The target was an HMA domain-containing protein from Bacteroidota, and the sequence used may be a single domain of it.

Target sequence: MISIFKTNIQTGVELNKIAQHLNNLLSGATWSVDLTDSDKILRIDSSVDKIGDAVSLLTRYGFNCENLQNFYAPPVW

Starting minibinder, 93 residues: SKVDRVIARLRKVKEREGIPEDVFQEAVKIFKEQVAEERKKGRKLSLRLLAYGLWNAMEFLYEEAKKGISPKNPEERKKARKMLRRLLRLPNQ

Co-folded model of the target and the binder:
Amino acid sequence: MISIFKTNIQTGVELNKIAQHLNNLLSGATWSVDLTDSDKILRIDSSVDKIGDAVSLLTRYGFNCENLQNFYAPPVW
Amino acid sequence: SKVDRVIARLRKVKEREGIPEDVFQEAVKIFKEQVAEERKKGRKLSLRLLAYGLWNAMEFLYEEAKKGISPKNPEERKKARKMLRRLLRLPNQ
């Protein structure tokens, strides 16, 4: 599952404040933040649903986090 | 090509899932257009990501078609393209 979030993380410095927490939360998954996108898109690629955990983590550190969209693997192909 | 292989394999999946041909054909069209744009930017797109792209485009248009919205509707096409752009910009491609 690939989950897309709108955030208000503005800078690499802000991202660095939470990066280790994101790495811990998303162990075994990949993630990225696109700071060049106006929506400051957080992408999470995980086999397990991490939507609630991601929203809670960003909110705890004073950031906005809105799940915009989730992409699912095709059925067996 | 990778794109052609994904289309051929996901045609079988769409038949199995009961997704209409008109929905599939519009999804393929939108998918090819967006893939071409991302490749112009130098992105290398894995088979996995391409499969995610076409599958989720089909699902989006099919859900709209169930609501009576044509898969050729310009607003829905714009939404599907934006969705694919967000998906295909993964940093680990």

The site on the target had two parts. A group of strands presented Ile2, Ile4, Ser32, Arg43, Asp45 and Phe71, with Asp37 and Asp39 in an adjoining loop, while a proline-rich tail ran from Tyr72 to Trp77. The binder met these with helices 1, 3 and 4 and its C-terminal loop. All structures and outcomes here came from computation, not experiment. Each design was made from the best one so far, called the template, and compared with it.

L87K put a lysine in binder helix 4, where Leu87 had rested against the target's Ile2 and Phe71. The modelled interaction became far weaker. The new complex could not be placed reliably, so its contacts were unknown, but burying a charge against two nonpolar side chains was probably costly.

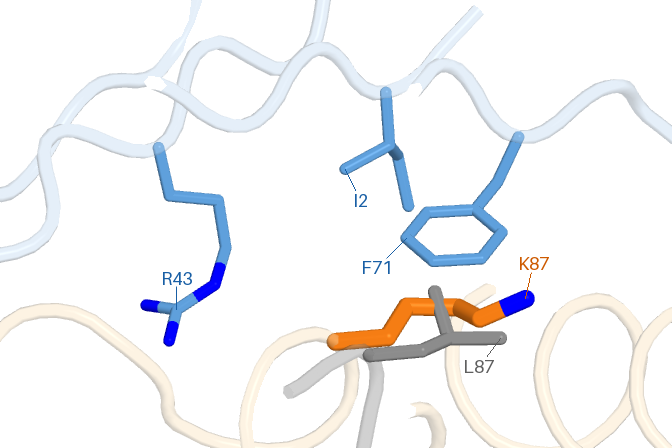
L87K is shown near target Ile2, Arg43 and Phe71, with the old side chain gray, the new one orange and target residues blue. Only one of the repeated predictions is pictured each time, with dashes for its possible hydrogen bonds; a bond that most other predictions lack is treated as absent in the text.

R48K exchanged one positive residue for another in helix 3, where the binder's Arg48 formed a salt bridge with target Asp45. The modelled interaction was essentially unchanged, and the template stayed. Lysine made the same salt bridge, suggesting that either cation could serve, although a backbone hydrogen bond between binder Arg86 and target Arg43 dropped out.

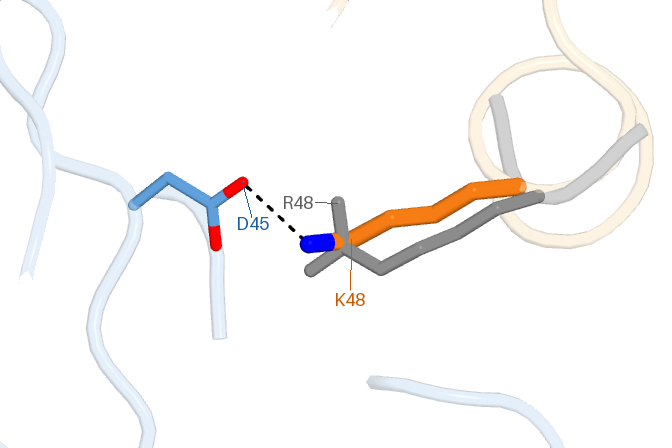
R48K is shown with target Asp45.

E59K reversed the charge of Glu59, a helix 3 residue with no lasting contact to the target. This strengthened the modelled interaction, and the design became the template. Lys59 had no regular partner either, but binder Arg86 gained a salt bridge to target Asp37 and contact with Ile41, while binder Tyr52 left target Pro74. The benefit seemed indirect, perhaps a better charge match to a site with several aspartates.

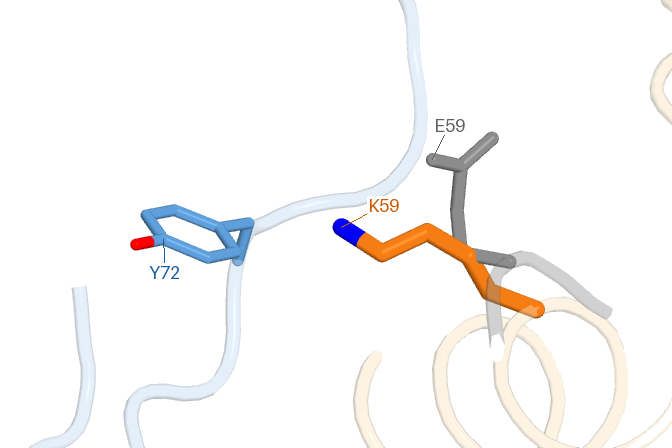
E59K is shown with target Tyr72.

On the template carrying E59K, L87Y placed a phenol ring where leucine met the target's Ile2 and Phe71. A much weaker modelled interaction resulted. Tyrosine still touched both residues and added a backbone hydrogen bond to target Arg43. However, binder Tyr52 lost target Ile2 and its hydrogen bond to the Met1 backbone, while regaining Pro74. The larger ring may have crowded a patch that the two binder residues shared.

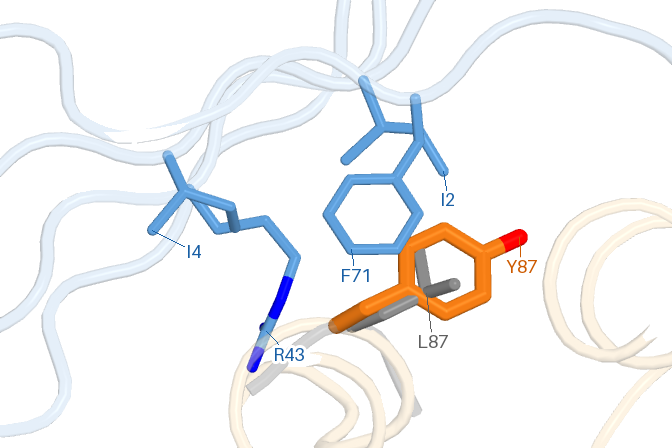
L87Y is shown among target Ile2, Ile4, Arg43 and Phe71.

P91I changed the binder's C-terminal loop, where Pro91 lay against target Ser32. The modelled interaction weakened. Isoleucine only grazed that serine. Because the proline ring restricts the backbone, its removal plausibly left the loop less well shaped for the target's surface.

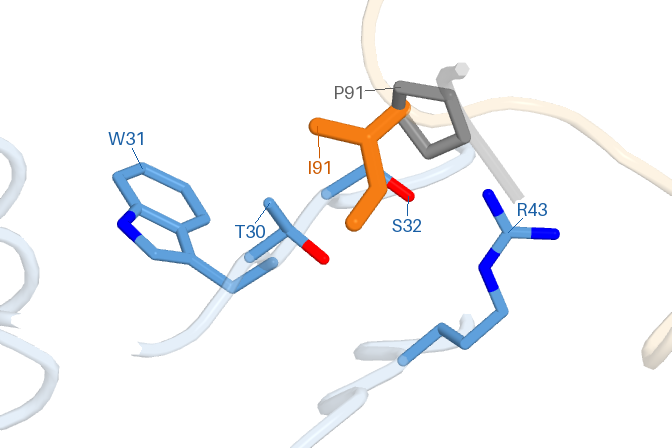
P91I is shown with target Thr30, Trp31, Ser32 and Arg43.

L87F offered the target's Ile2 and Phe71 a purely nonpolar ring in place of the binder's leucine. The modelled interaction came out far weaker. Both contacts survived, but binder Tyr52 again lost its hydrogen bond to target Met1 and picked up Pro74. Tyrosine's hydroxyl was therefore unlikely to have been the main problem: this position seemed to need leucine's size and shape as well as its hydrophobicity.

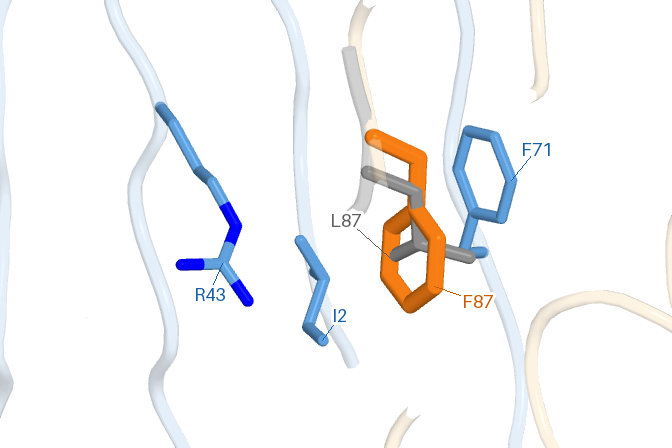
L87F is shown beside target Ile2, Arg43 and Phe71.

R86Y replaced a helix 4 arginine that formed salt bridges with target Asp37 and Asp39, touched Ile41 and made a backbone hydrogen bond to Arg43. The mutation weakened the modelled interaction. Tyrosine settled against target Ile4, Ile41 and Leu68, and binder Arg89 switched from target Asp34 to Asp37. The new nonpolar contacts apparently did not repay the loss of arginine's charge pairs.

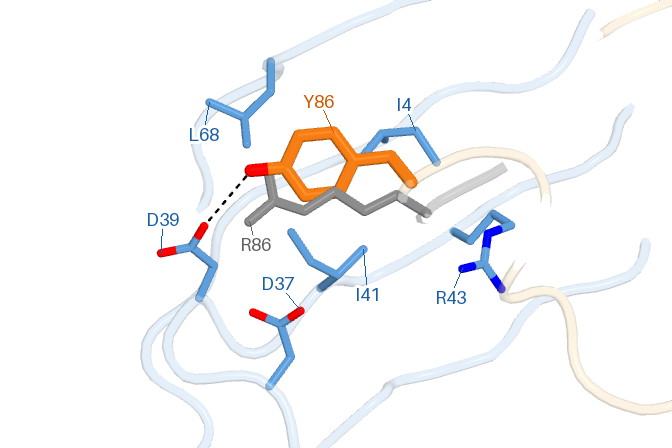
R86Y is shown with target Ile4, Asp37, Asp39, Ile41, Arg43 and Leu68.

M83I introduced a branched side chain in helix 4, where Met83 reached the target's Gln69 and Phe71. The modelled interaction lost strength. Isoleucine kept only Phe71, and binder Arg86 gave up both salt bridges and its contact with target Ile41, hydrogen bonding to Gln69 instead. Methionine's longer, flexible chain may have both spanned the surface and helped to position the arginine one turn away.

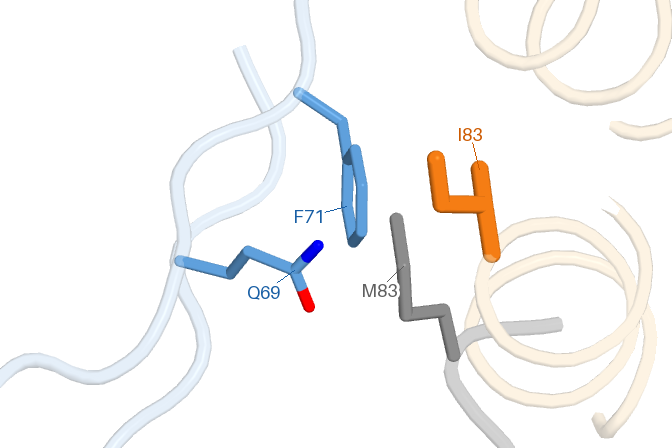
M83I is shown with target Gln69 and Phe71.

R86E reversed the charge of the binder arginine that paired with target Asp37 and Asp39. The result was a weaker modelled interaction. Glutamate made only marginal contact with target Arg43, and was probably repelled by the aspartates. Binder Arg89 took up Asp37, as it had in R86Y, but in neither design did that appear to make up for the missing cation.

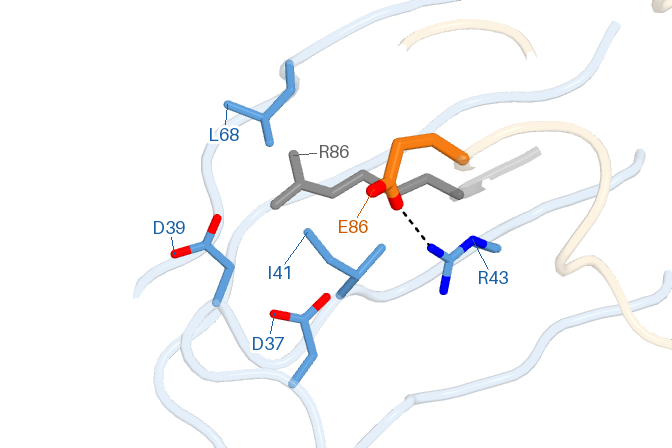
R86E is shown among target Asp37, Asp39, Ile41, Arg43 and Leu68.

V13L enlarged a helix 1 residue that sat against Pro75 and Trp77 in the target's tail. The strength of the modelled interaction hardly moved, so the mutation was not kept. Leucine touched Pro75 alone, which suggested some tolerance in how this part of the binder met the tail.

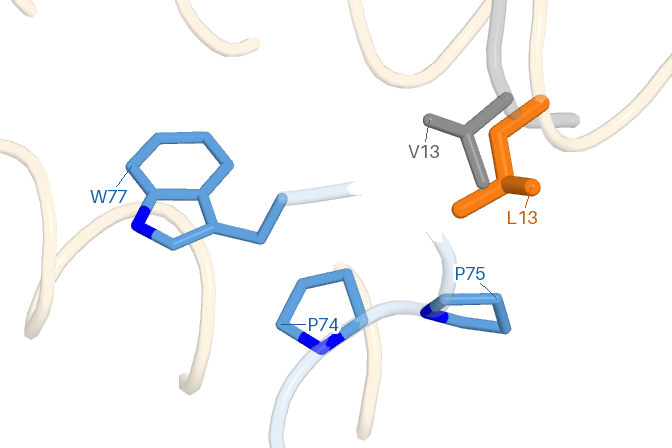
V13L is shown with target Pro74, Pro75 and Trp77.

L10V shortened another helix 1 residue, Leu10, which touched target Pro74 in the template. Here the modelled interaction got weaker. Valine merely brushed target Trp77, and distant links disappeared: binder Tyr52, Arg86 and Arg89 lost their bonds to target Met1, Asp37 and Asp34, respectively. Valine is smaller and less suited to helices than leucine, so it may have altered how the whole binder sat.

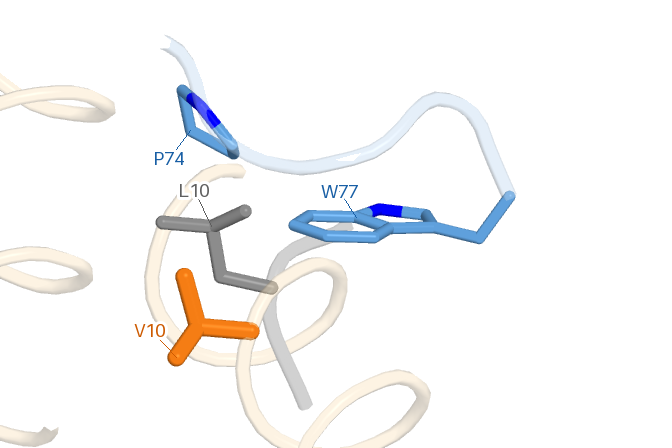
L10V is shown beside target Pro74 and Trp77.

L90F put an aromatic ring in the binder's C-terminal loop, where Leu90 contacted target Ile2 and Arg43. The modelled interaction grew stronger, and L90F joined E59K in the template. Phenylalanine kept both partners and also reached target Trp31, Ile44 and Asp45. Its broad, flat face probably covered the strands well enough to outweigh several polar losses: binder Tyr52 let go of target Met1, and binder Arg89 of target Asp34 and Arg43.

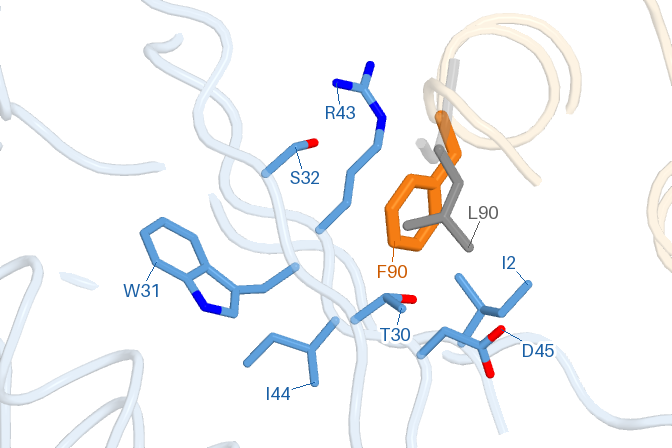
L90F is shown with target Ile2, Thr30, Trp31, Ser32, Arg43, Ile44 and Asp45.

P91E placed an acid at the next loop position, where proline still leaned on target Ser32. This left the modelled interaction far weaker. Glutamate found no stable partner, and binder Gln93 lost a hydrogen bond to target Thr30. As with isoleucine, the loop had likely lost its backbone restraint, and a negative charge near the target's aspartates may have added to the cost.

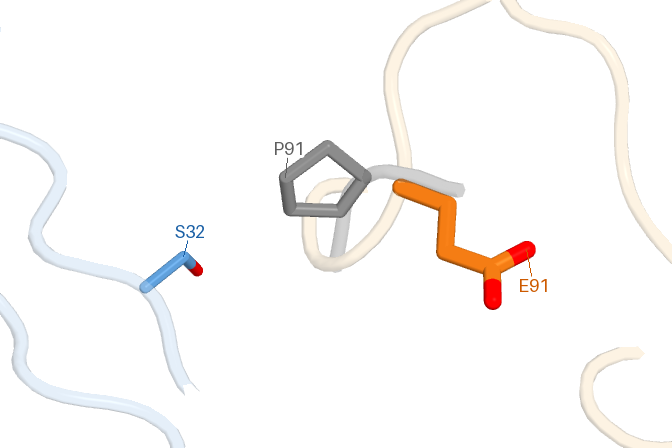
P91E is shown with target Ser32.

R16L removed a charge from helix 1, where Arg16 made only slight contact with target Val76. The modelled interaction stayed about level, and the template was retained. Leucine did not engage the target consistently, so the arginine's contact had probably contributed little.

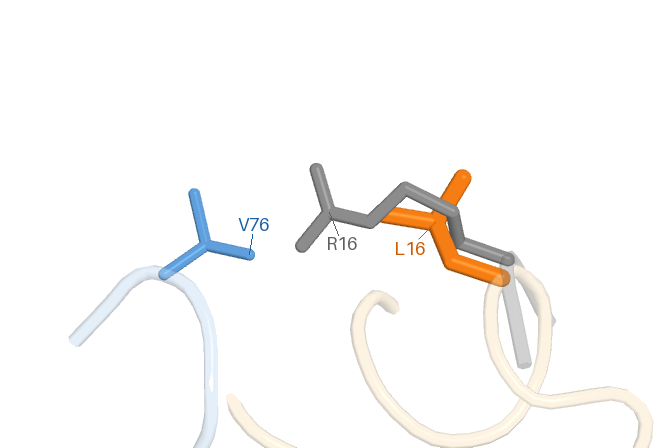
R16L is shown near target Val76.

A57R added a long, positive side chain to helix 3 at Ala57, which had no regular contact with the target. A stronger modelled interaction followed, and A57R was carried forward with E59K and L90F. Arg57 itself stayed clear of the target. Binder Met83 moved from target Phe71 to Ile4, binder Arg86 added contact with target Asp39, and binder Phe90 reached target Ser32, while binder Leu10 left target Pro74. These shifts did not clearly explain the gain, though added positive charge may have helped, as suspected for E59K.

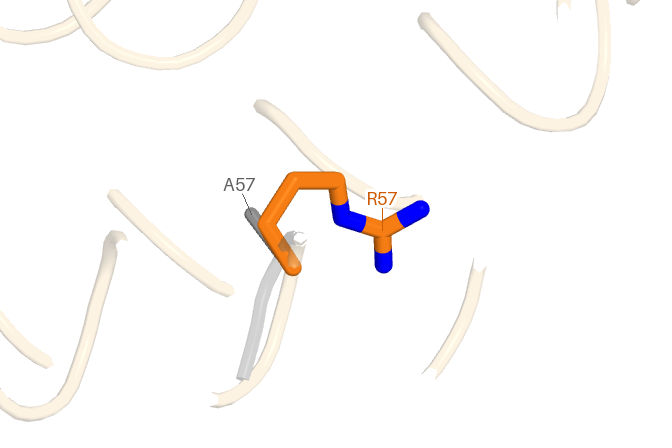
A57R is shown with no target residue close enough to draw.

R9P put a proline into helix 1, where Arg9 lay along target Trp77. Little changed in the modelled interaction, and the mutation was not adopted. Proline touched the same tryptophan, implying that this contact needed no charge. Proline tends to disrupt helices, however, so the result was no assurance of a stable fold.

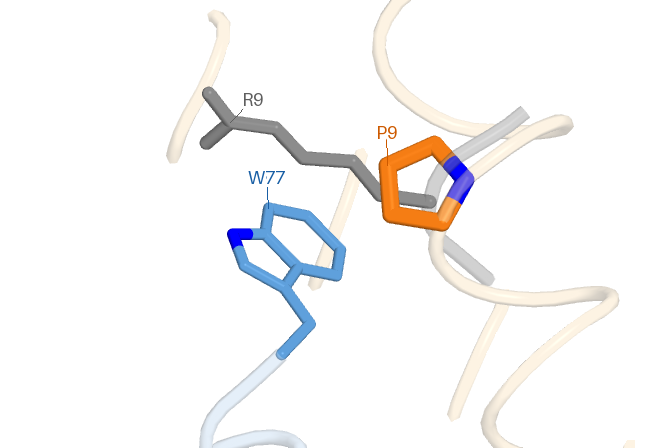
R9P is shown with target Trp77.

F90K swapped the binder's loop phenylalanine for lysine. The ring had covered target Ile2, Thr30 through Ser32, and Arg43 through Asp45. The modelled interaction became weaker. Lysine held no persistent contact, and the backbone hydrogen bond with target Arg43 passed from binder Arg86 to Leu87. A flexible cation was presumably a poor substitute for a ring beside that arginine, so extra positive charge was not useful everywhere.

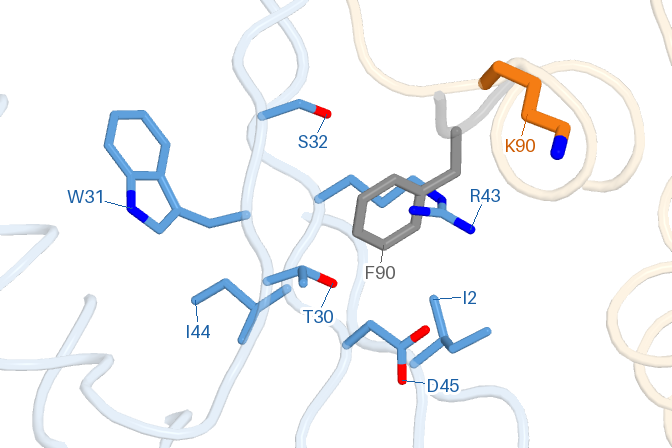
F90K is shown with target Ile2, Thr30 to Ser32, and Arg43 to Asp45.

F31W enlarged the binder's Phe31, a helix 2 residue that made no sustained contact with the target. The modelled interaction was about as strong as before, and the template stood. Tryptophan also stayed out of the interface, which probably accounted for the lack of effect.

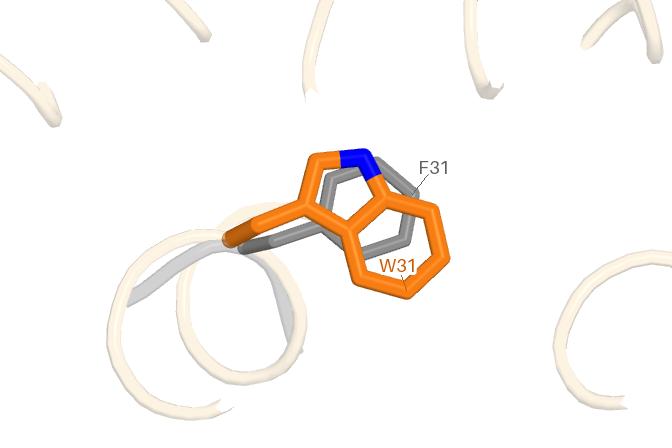
F31W is shown with no target residue within drawing range.

F90W tried a larger ring where the binder's Phe90 spread over target Ile2 and the strands bearing Ser32 and Arg43. With it, the modelled interaction weakened. Tryptophan retained target Thr30, Trp31, Arg43, Ile44 and Asp45 but lost Ile2 and Ser32, while binder Arg89 regained a backbone hydrogen bond to Arg43. Taken with leucine and lysine, this suggested that the spot rewarded a close nonpolar fit more than sheer size.

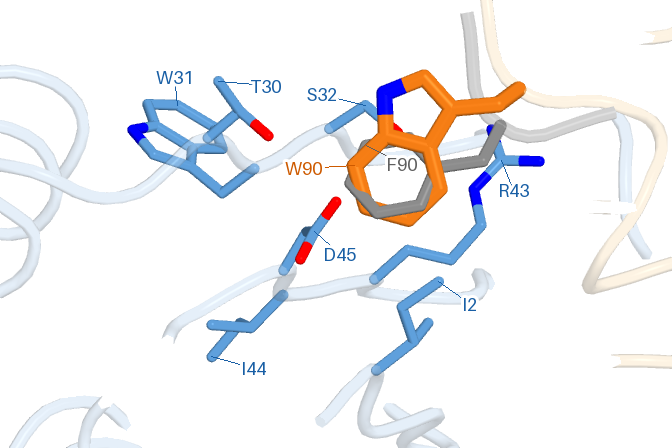
F90W is shown among target Ile2, Thr30 to Ser32, and Arg43 to Asp45.

The best design overall was A57R+E59K+L90F. Its modelled interaction was far stronger than that of the starting binder, and its interface was predicted with confidence.

Final sequence: SKVDRVIARLRKVKEREGIPEDVFQEAVKIFKEQVAEERKKGRKLSLRLLAYGLWNRMKFLYEEAKKGISPKNPEERKKARKMLRRLLRFPNQ

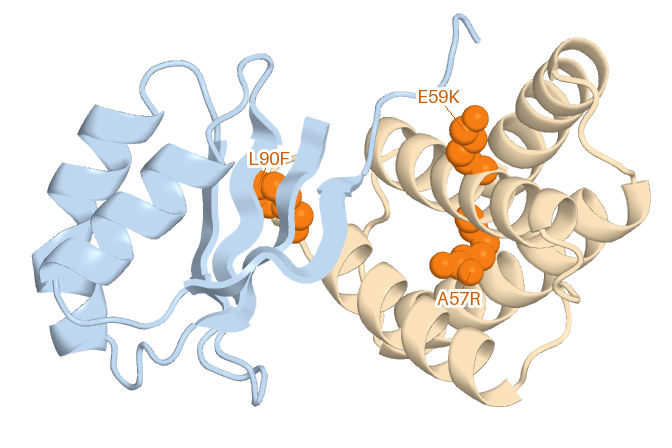
The whole final complex is shown with the target pale blue, the binder pale orange and the side chains that differ from the start as orange spheres.

The predictions favored a binder whose helix 4 and C-terminal loop fitted the target's strands closely. Among the residues tried, that meant leucine at binder position 87 against target Ile2 and Phe71, and phenylalanine at 90 across target Ile2, Ser32 and Arg43. It also meant proline at 91 beside target Ser32, flexible methionine at 83, and arginine at 86 paired with target Asp37 and Asp39. Positive residues at binder positions 57 and 59 were favored without direct contact, and either arginine or lysine at 48 suited target Asp45.

The target's Phe71 and tail were met by binder Tyr52, Trp55 and Asn56, which were never varied, so their preferences remained unknown. Helix 1 tolerated the mutations tried at 9, 13 and 16, but did better with leucine than valine at 10. The predictions argued against tyrosine or glutamate at binder position 86, isoleucine at 83 or 91, and lysine or tryptophan at 90. They argued most strongly against an aromatic ring or lysine at 87 and glutamate at 91.